# Shaping an antibody interface against MipA

The target is the structural protein MipA from Moraxellaceae, possibly a single domain of it. The site spans several beta strands and nearby loops.

Target sequence: MVGTSYMRITPYGGFKAQVETDALGRSDGTSAKVAHLSRFKAMDDKITIYPELGLQWYNDKYNNYYFGVSEQESRRTGIKAYNADSSITPYVNVSASYAISPRWSAFISQHLEYLSDEQKDSPLVDNRVDSKTKIGFNYQF

The binder is an antibody Fv, with heavy and light chains each numbered sequentially.

Starting sequence: VH: QVQLVESGGGVVQPGGSLRLSCAASGFTFSSADMHWVRQVPGKGLEWVAIIDQNSQFIYYADSVQGRFTISRDNSKKTLFLRMNSLRAEDTAVYYCAKELGFGFILDYWGQGTLVTVSS VL: DIQMTQSPSTLSASVGDRVTITCRASQGISNSLAWYQQKPGKAPKLLIYKASTLQSGVPSRFSGSGSGTEFTLTITSLQPEDFATYYCQQYFESPTFGQGTKVEIK

Here is the predicted structure of the unmutated complex.
Amino acid sequence: MVGTSYMRITPYGGFKAQVETDALGRSDGTSAKVAHLSRFKAMDDKITIYPELGLQWYNDKYNNYYFGVSEQESRRTGIKAYNADSSITPYVNVSASYAISPRWSAFISQHLEYLSDEQKDSPLVDNRVDSKTKIGFNYQF
Amino acid sequence: QVQLVESGGGVVQPGGSLRLSCAASGFTFSSADMHWVRQVPGKGLEWVAIIDQNSQFIYYADSVQGRFTISRDNSKKTLFLRMNSLRAEDTAVYYCAKELGFGFILDYWGQGTLVTVSS
Amino acid sequence: DIQMTQSPSTLSASVGDRVTITCRASQGISNSLAWYQQKPGKAPKLLIYKASTLQSGVPSRFSGSGSGTEFTLTITSLQPEDFATYYCQQYFESPTFGQGTKVEIK
């Protein structure tokens, strides 16, 4: 994915707009988002929390790559053919970092996205909420 | 006593690159959000960039977006600014600054390092 | 961008004088304003933030007031160490600074 982004800082947090497109030709899809970003510190700065709330737009090529079923795929698999239009989905992401030591930190991230009708109506989708969790560790050399 | 000491300034031709460093002492560097601010000699101040303690919250003034990269090494208590595609208008004294902990309020500044971009 | 305009650009004063410096924002910034002092060859030093809150270690002769678009820095009894250039800074959005006010000995 290739894209560009802009962010502005306000007393109420950061506001970001981003556009991305598939430069490698796999989906040829384009997505865009507008988001509010902030950070909060707790426990004497050992914990930092990064909430993000936004709207994600996906064009029809993106949605058809991930949620569509072509007539060929339908005949091969038995799954009903489906053609998706563009969509807008709200999402929230919350990341947190915990300082274990001067060189080590742990992180967790939870991403929730409320799928649009265009995405939910795909025969490939059985949940309206897309949920992703990431956990890991960072070492600073 | 809080100290911030910048280095890496010099004379460079337009289109050139430089990497500035800022050595920090007298405070817990790994808990501080850090900034770069520049000042054209005899003129006003311009905010350049911020990086938070975890390098998860980074952004730049429009004038340098895409050309400058802020980074930090918490184990070495050092802040960096890599400057690429330098232009004459980037000529300034560059200050490293520590954020007070809310807003973009800068409570401690280094003495600055001069960058001159001239053909 | 929010532009910050200071006045006067240069001010001549004597020790003991009351000095007032004005800063105007091109749009409302609530109380998101800081004042800095800079002496020649030195880095800026934070004096005031949130328009009127004194930074720790700053003498009480310094005070700030204002909100919205109009702000003032006041020094009630100018001391020899106060001859310097003063800058305002908004942090309502991407930070911008005023052009500075040089306070000189009369």
């Amino acid at each position: 994915m290739v894209g560009t982004s802009y962010m502005r800082i306000t007393p109420y947090g950061g506001f970001k707009a981003q556009v991305e497109t598939d430069a490698l030709g796999r989906s040829d899809g384009t997505s865009a988002k507008v988001a509010h970003l902030s950070r909060f510190k707790a426990m004497d700065d050992k914990i930092t929390i990064y909430p993000e709330l936004g709207l994600q737009w996906y064009n029809d090529k993106y949605n058809n790559y991930y949620f569509g079923v072509s007539e060929q795929e339908s005949r091969r698999t038995g799954i009903k053919a489906y053609n998706a239009d563009s969509s807008i989905t709200p999402y929230v992401n919350v990341s947190a970092s915990y300082a274990i030591s001067p060189r080590w930190s742990a992180f967790i991230s939870q991403h929730l996205e409320y799928l649009s009708d265009e995405q939910k109506d795909s025969p490939l989708v059985d949940n309206r909420v897309d949920s992703k969790t990431k956990i890991g560790f960072n070492y600073q050399f | 006593q809080v100290q911030l000491v910048e280095s890496g300034g010099g004379v460079v031709q337009p289109g050139g690159s430089l990497r500035l460093s800022c050595a920090a002492s007298g405070f817990t560097f790994s808990s501080a959000d850090m900034h770069w601010v520049r000042q054209v000699p005899g003129k006003g101040l311009e905010w350049v960039a911020i990086i938070d303690q975890n390098s998860q919250f980074i952004y730049y003034a429009d004038s340098v977006q895409g050309r400058f990269t802020i980074s930090r090494d918490n184990s070495k208590k050092t802040l960096f600014l890599r400057m690429n595609s330098l232009r004459a208008e980037d000529t300034a004294v560059y200050y490293c600054a520590k954020e007070l902990g809310f807003g973009f309020i800068l409570d401690y500044w280094g003495q600055g390092t001069l960058v001159t971009v001239s053909s | 961008d929010i532009q910050m305009t200071q006045s006067p650009s240069t001010l001549s004063a004597s020790v003991g004088d009351r000095v007032t410096i004005t800063c105007r924002a091109s749009q409302g910034i609530s109380n998101s304003l800081a004042w800095y002092q800079q002496k020649p060859g030195k880095a800026p030093k934070l004096l005031i933030y949130k328009a009127s809150t004194l930074q720790s270690g700053v003498p009480s002769r310094f005070s700030g007031s204002g909100s919205g678009t109009e702000f003032t820095l006041t020094i009630t009894s100018l001391q020899p160490e106060d001859f310097a250039t003063y800058y305002c800074q908004q942090y309502f959005e991407s930070p911008t600074f005023g052009q500075g006010t040089k306070v000189e000995i009369k």

Every structure and binding verdict here comes from computation, with nothing measured by experiment. Each design is compared with the parent sequence, the best so far. The first parent has no reliable pose on the target.

## Heavy and light binding loops

Problem: What does mutating heavy glutamine 53 to leucine do?

Solution: Predicted binding is essentially unchanged, so the parent stays. Neither the polar nor the hydrophobic side chain yields a dependable pose.

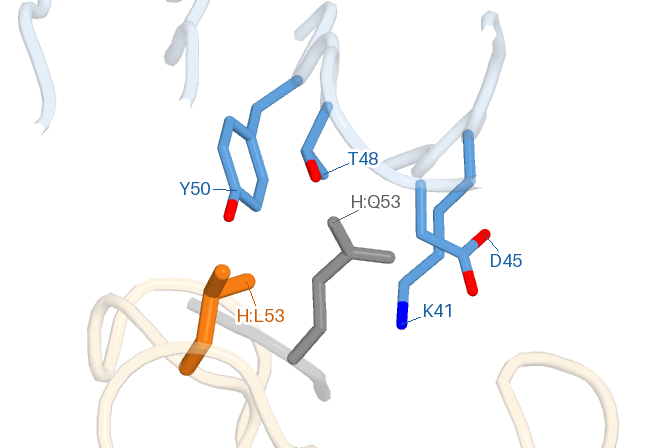
Heavy glutamine 53 to leucine with target Lys41, Asp45, Thr48 and Tyr50; close-ups show old side chains in gray, new ones in orange and target residues in blue. Here and below, any dashes link polar atoms that lie close in one sampled model; the discussion ignores those that don't recur across predictions.

Problem: What follows from mutating heavy serine 31 to asparagine, heavy aspartate 52 to threonine, heavy glutamine 53 to threonine and light glutamate 93 to tryptophan?

Solution: The design ranks worse and is dropped. Two negative charges disappear, but without a trustworthy pose, contacts cannot explain the decline.

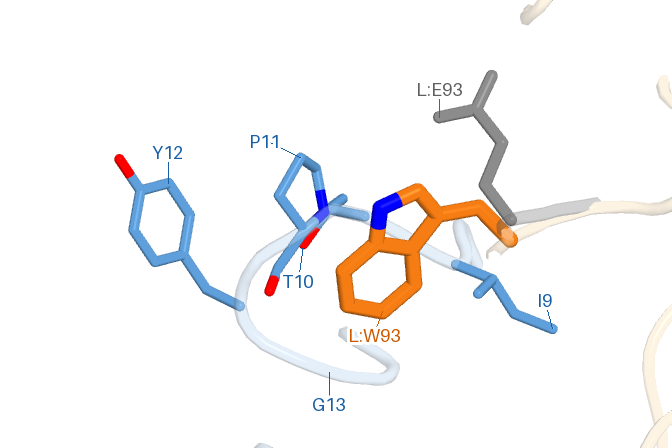
Light glutamate 93 to tryptophan with target Ile9 through Gly13, the old binder overlaid on the new pose.

Problem: How does the heavy chain fare with aspartate 33 to asparagine, phenylalanine 57 to tyrosine, glutamate 99 to arginine and phenylalanine 104 to tyrosine?

Solution: Predicted binding is weaker, and the parent remains. The loops become more positive and gain two hydroxyls, yet placement is still uncertain.

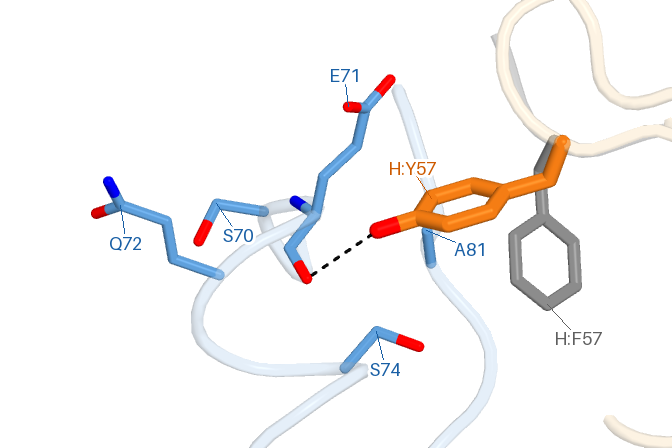
Heavy phenylalanine 57 to tyrosine with target Ser70, Glu71, Gln72, Ser74 and Ala81, the old binder overlaid on the new pose.

Problem: What happens on mutating heavy aspartate 52 to alanine?

Solution: The design ranks about level and is not kept. Removing this carboxylate matters little while the pose is unsettled.

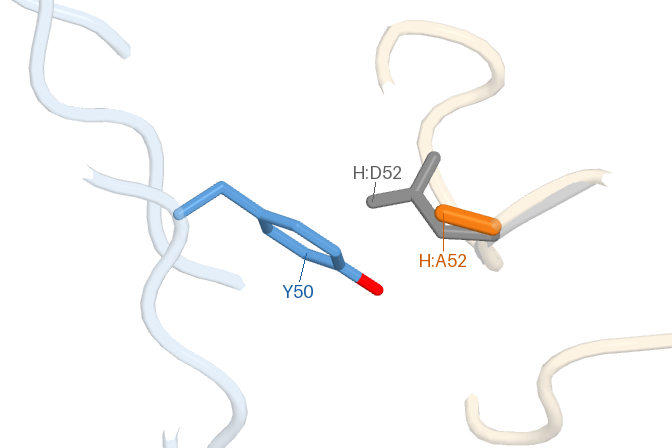
Heavy aspartate 52 to alanine with target Tyr50, the old binder overlaid on the new pose.

Problem: What about heavy aspartate 33 to asparagine alone?

Solution: This mutation is expected to reduce affinity and is discarded. Asparagine keeps the shape but loses the charge, suggesting that charge matters here, though no reliable pose confirms it.

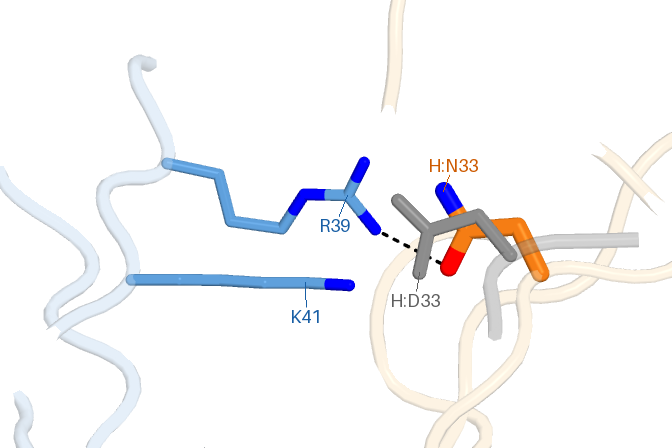
Heavy aspartate 33 to asparagine with target Arg39 and Lys41.

Problem: How does heavy aspartate 52 to histidine compare?

Solution: It ranks worse, leaving the parent in place. Since alanine is tolerated, the ring's bulk may matter more than the lost charge, but the pose remains unresolved.

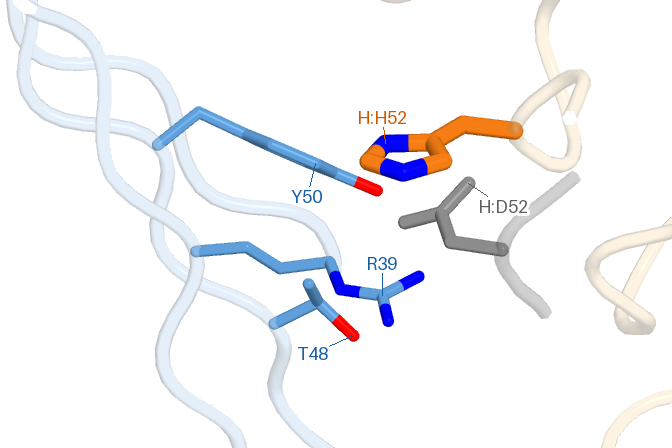
Heavy aspartate 52 to histidine with target Arg39, Thr48 and Tyr50.

Problem: What comes of heavy phenylalanine 57 to leucine, light serine 32 to histidine, light phenylalanine 92 to alanine and light serine 94 to asparagine?

Solution: The design is predicted to bind far more tightly and becomes the parent. A well-defined pose appears. Heavy Leu57, in CDR-H2, rests against target Arg39 and Tyr50. Light Asn94, in CDR-L3, lies against target Arg8 and hydrogen bonds to the target Ile9 backbone. Light Ala92 only grazes target Thr10 and Pro11, while light His32 makes no consistent contact. Leucine's nonpolar fit and asparagine's amide are plausible contributors, but neither is tested alone.

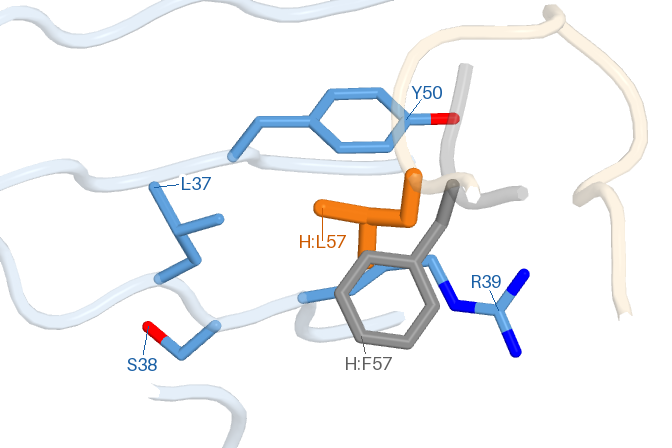
Heavy phenylalanine 57 to leucine with target Leu37, Ser38, Arg39 and Tyr50.

## CDR-H2, CDR-H3 and CDR-L3

Problem: What results from heavy glutamine 56 to lysine, heavy leucine 57 to phenylalanine, heavy leucine 100 to glycine and light asparagine 94 to serine?

Solution: Predicted binding is much weaker, so the design is dropped. The pose becomes unreliable. In the parent, heavy Gln56 and Leu57 both touch target Tyr50, light Asn94 holds the target Ile9 backbone, and heavy Leu100 has no stable contact. Reverting heavy 57 and light 94 may be responsible, although the other mutations could contribute.

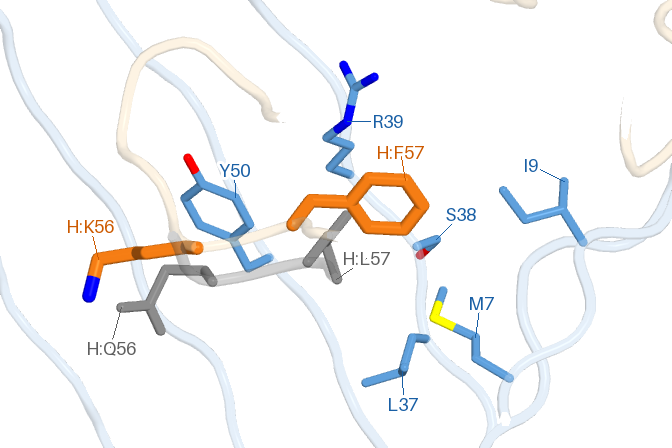
Heavy leucine 57 to phenylalanine and glutamine 56 to lysine with target Met7, Ile9, Leu37, Arg39 and Tyr50.

Problem: What is the effect of heavy phenylalanine 104 to leucine?

Solution: It is expected to enhance affinity and is carried forward. In CDR-H3, phenylalanine touches target Ile9, whereas leucine reaches both Ile9 and Thr10. Elsewhere, heavy Ile50 meets target Ile9, heavy Tyr59 meets target Lys16, and heavy Gln65 hydrogen bonds to target Ser5. The smaller side chain may let the antibody settle closer.

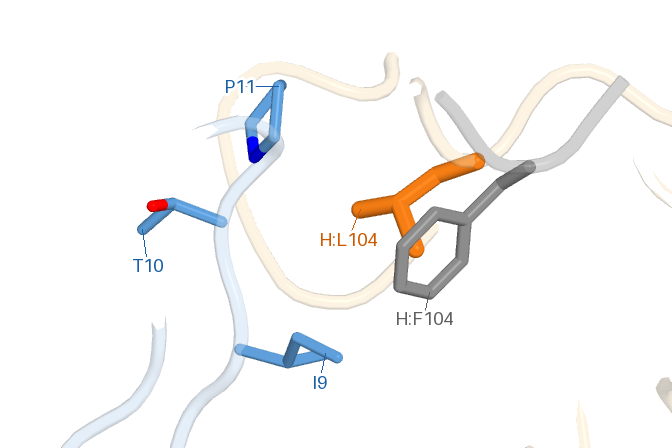
Heavy phenylalanine 104 to leucine with target Ile9, Thr10 and Pro11.

Problem: How do heavy glutamine 53 to tyrosine and light asparagine 94 to methionine fare together?

Solution: The pair ranks far worse and is discarded. Heavy Gln53 hydrogen bonds to target Arg39 and Thr48, while light Asn94 bonds to the target Ile9 backbone through both its own backbone and, apparently, its amide. With both amides replaced, no dependable pose remains. Either loss could matter.

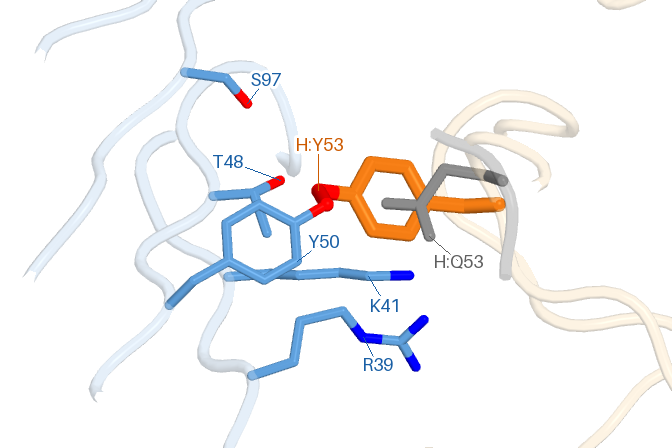
Heavy glutamine 53 to tyrosine with target Arg39, Lys41, Thr48, Tyr50 and Ser97.

## The faces around target Arg39 and Ile9

Problem: What do heavy aspartate 33 to asparagine and heavy tyrosine 59 to isoleucine do?

Solution: The design is predicted to bind much more weakly, and the parent stays. Its placement is now uncertain. Heavy Asp33, in CDR-H1, forms a salt bridge with target Arg39 that neutral asparagine cannot make, consistent with the earlier single mutation. Heavy Tyr59 spreads across target Met7, Arg8, Ile9, Gly14 and Lys16, a surface isoleucine probably cannot cover.

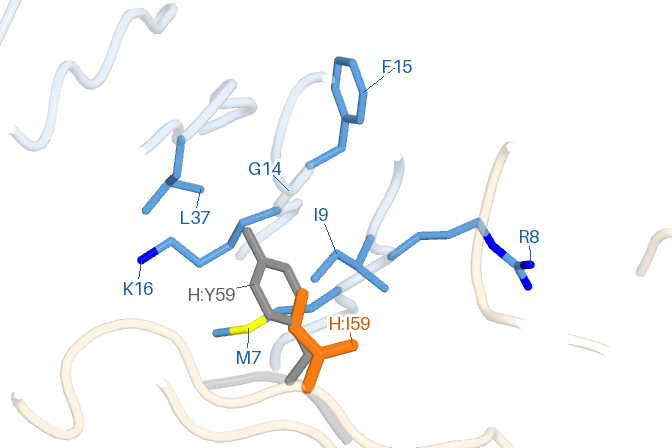
Heavy tyrosine 59 to isoleucine with target Met7, Arg8, Ile9, Gly14 and Lys16.

Problem: What happens with heavy isoleucine 58 to aspartate and light asparagine 94 to glutamine?

Solution: Predicted binding is far weaker, so neither is kept. Heavy Ile58's backbone hydrogen bond to target Lys16 disappears, and aspartate merely brushes target Met7. Light Gln94 touches target Arg8 and Ile9 and retains the backbone pairing, but loses the additional bond to Ile9. Its longer side chain may misplace the amide, though the two effects cannot be separated.

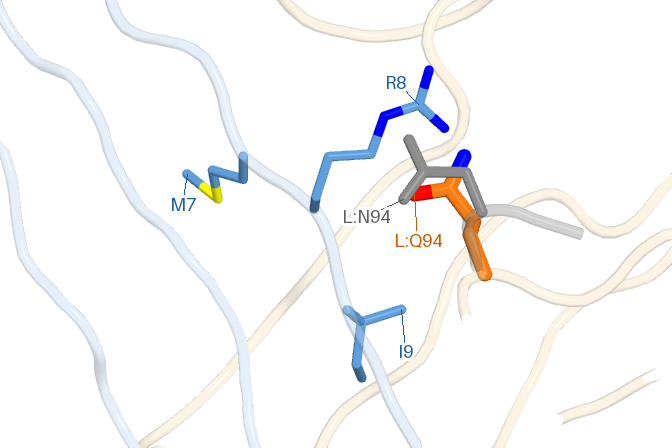
Light asparagine 94 to glutamine with target Met7, Arg8 and Ile9.

Problem: How does the design respond to heavy glutamine 56 to tyrosine and heavy phenylalanine 102 to aspartate?

Solution: It ranks better and becomes the parent. Heavy Tyr56 keeps glutamine's contact with target Tyr50 and extends to target Ser95, adding packing and a hydrogen bond. Heavy Phe102 only skims target Pro11 and Arg39, whereas aspartate forms a salt bridge with that arginine. Both changes look complementary, but their individual shares are unknown.

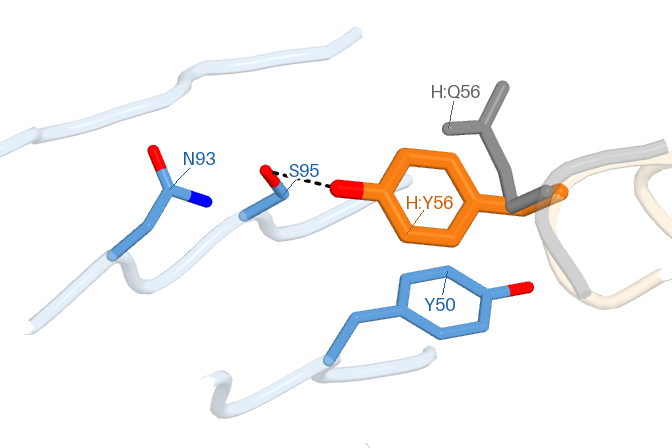
Heavy glutamine 56 to tyrosine with target Tyr50, Asn93 and Ser95.

## Around target Tyr50

Problem: What follows from heavy aspartate 33 to tryptophan and heavy asparagine 54 to aspartate?

Solution: The pair is expected to reduce affinity sharply and is dropped. Heavy Trp33 lies against target Arg39 in place of the salt bridge. Heavy Asp52 also loses its bridge to that arginine, although heavy Glu99 gains one. Heavy Asp54 keeps asparagine's hydrogen bond to target Tyr50, packs against it and bonds to target Ser97. These gains apparently cannot offset the disturbed charge pairing.

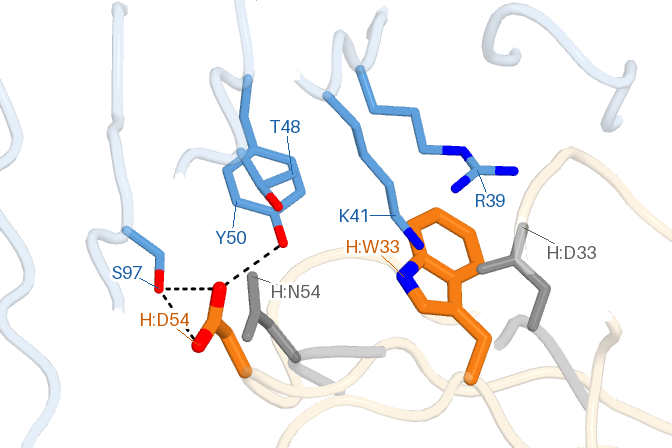
Heavy asparagine 54 to aspartate and aspartate 33 to tryptophan with target Arg39, Lys41, Thr48, Tyr50 and Ser97.

Problem: What about heavy tyrosine 56 to histidine, heavy leucine 57 to valine, heavy tyrosine 59 to tryptophan and light asparagine 94 to tyrosine?

Solution: The design ranks much worse, and the parent remains. No convincing pose survives. The heavy mutations reshape residues covering target Tyr50 and Ser95, Leu37 and Arg39, and the Met7 to Ile9 stretch, while light 94 loses its amide. Poorer fit is plausible, but no single cause can be identified.

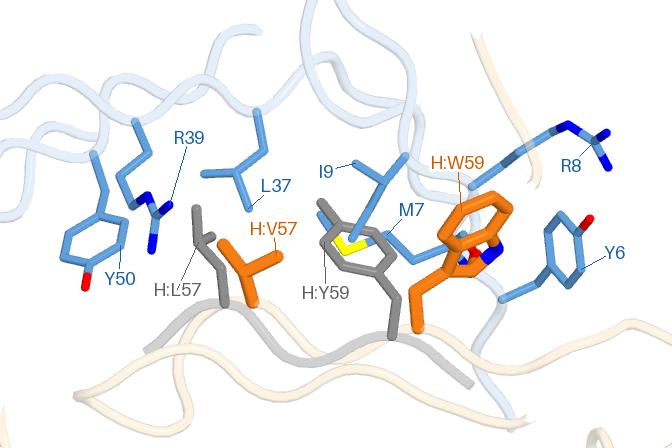
Heavy tyrosine 59 to tryptophan and leucine 57 to valine with target Met7, Arg8, Ile9, Leu37, Arg39 and Tyr50.

Problem: What does heavy glutamine 53 to arginine do?

Solution: It is predicted to bind more weakly and is discarded. Arginine gives up hydrogen bonds to target Arg39 and Thr48 for packing on target Asp45 and a bond to its backbone. It also brings positive charge near target Lys41, which loses its hydrogen bond to the heavy Ser31 backbone. Repulsion and the lost bonds probably outweigh the new contact.

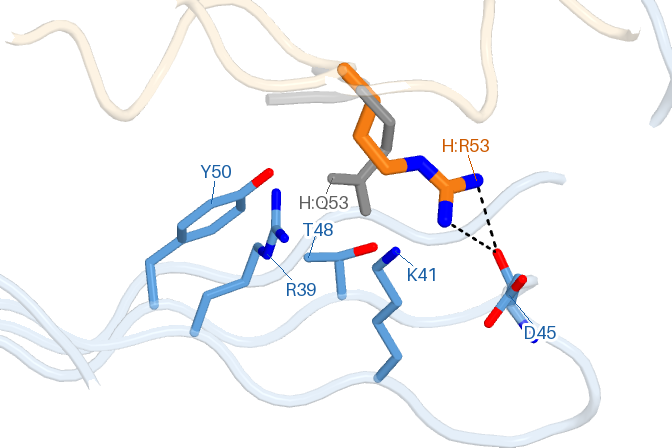
Heavy glutamine 53 to arginine with target Arg39, Lys41, Asp45, Thr48 and Tyr50.

Problem: How do heavy asparagine 54 to glutamine and heavy aspartate 102 to tyrosine compare with the parent?

Solution: Predicted binding is weaker, so neither is retained. Heavy Gln54 touches target Tyr50 but shifts its hydrogen bond from there to target Ser97. Heavy Tyr102 forfeits the salt bridge and, like the earlier phenylalanine, only grazes target Pro11 and Arg39. Heavy Trp47 gains contact with target Ile9, while heavy Asp52 stops packing on target Tyr50. The missing salt bridge is a likely, but unisolated, cause.

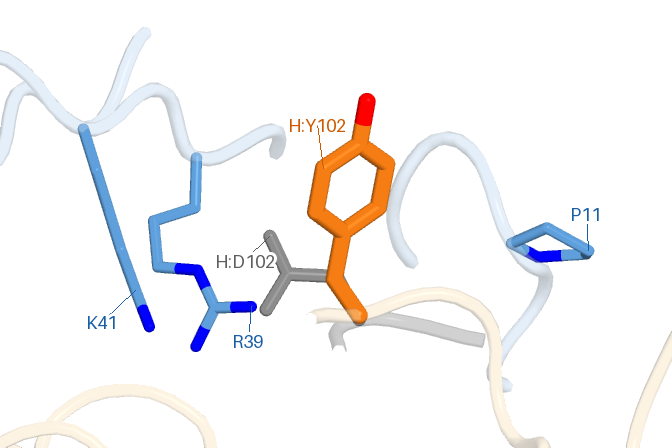
Heavy aspartate 102 to tyrosine with target Pro11, Arg39 and Lys41.

## The whole interface

The best design carries heavy Tyr56, Leu57, Asp102 and Leu104 with light His32, Ala92 and Asn94. It ranks far better than the start and has a confidently predicted interface.

Best sequence: VH: QVQLVESGGGVVQPGGSLRLSCAASGFTFSSADMHWVRQVPGKGLEWVAIIDQNSYLIYYADSVQGRFTISRDNSKKTLFLRMNSLRAEDTAVYYCAKELGDGLILDYWGQGTLVTVSS VL: DIQMTQSPSTLSASVGDRVTITCRASQGISNHLAWYQQKPGKAPKLLIYKASTLQSGVPSRFSGSGSGTEFTLTITSLQPEDFATYYCQQYAENPTFGQGTKVEIK

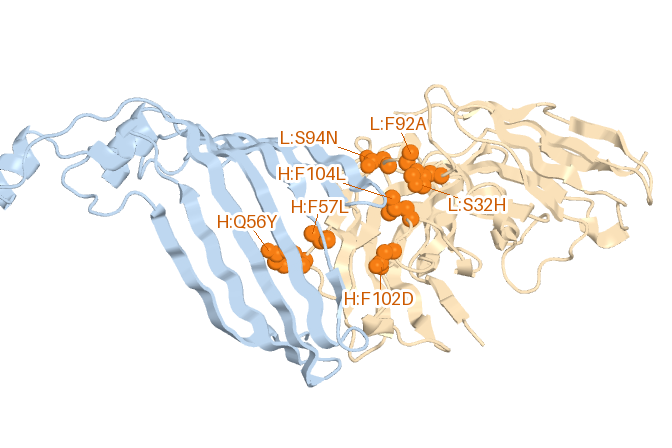
The final complex, with the target in pale blue, the binder in pale orange and side chains that differ from the start as orange spheres.

Around target Arg39, the predictions favor negative charge, supplied by heavy Asp33, Asp52 and Asp102, alongside a neutral hydrogen-bonding partner, heavy Gln53. At target Tyr50, they favor a compact amide at heavy 54, leucine at heavy 57 and a tyrosine at heavy 56 that also reaches target Ser95.

Around target Ile9, the favored arrangement combines heavy Tyr59's broad ring, heavy Leu104's aliphatic packing and light Asn94's hydrogen bonds to the target backbone. At the edges, light His32 now contacts target Pro11 and Tyr12, and framework residues heavy Asp62 and light Asp1 pair with target Arg8.

The predictions argue against neutralizing heavy Asp33, placing positive charge beside target Lys41, and putting an aromatic ring at heavy 104. Designs replacing light Asn94, heavy Leu57, heavy Tyr59 or heavy Asp102 also all rank worse, though each carries other mutations, so the case for preserving those residues is less direct.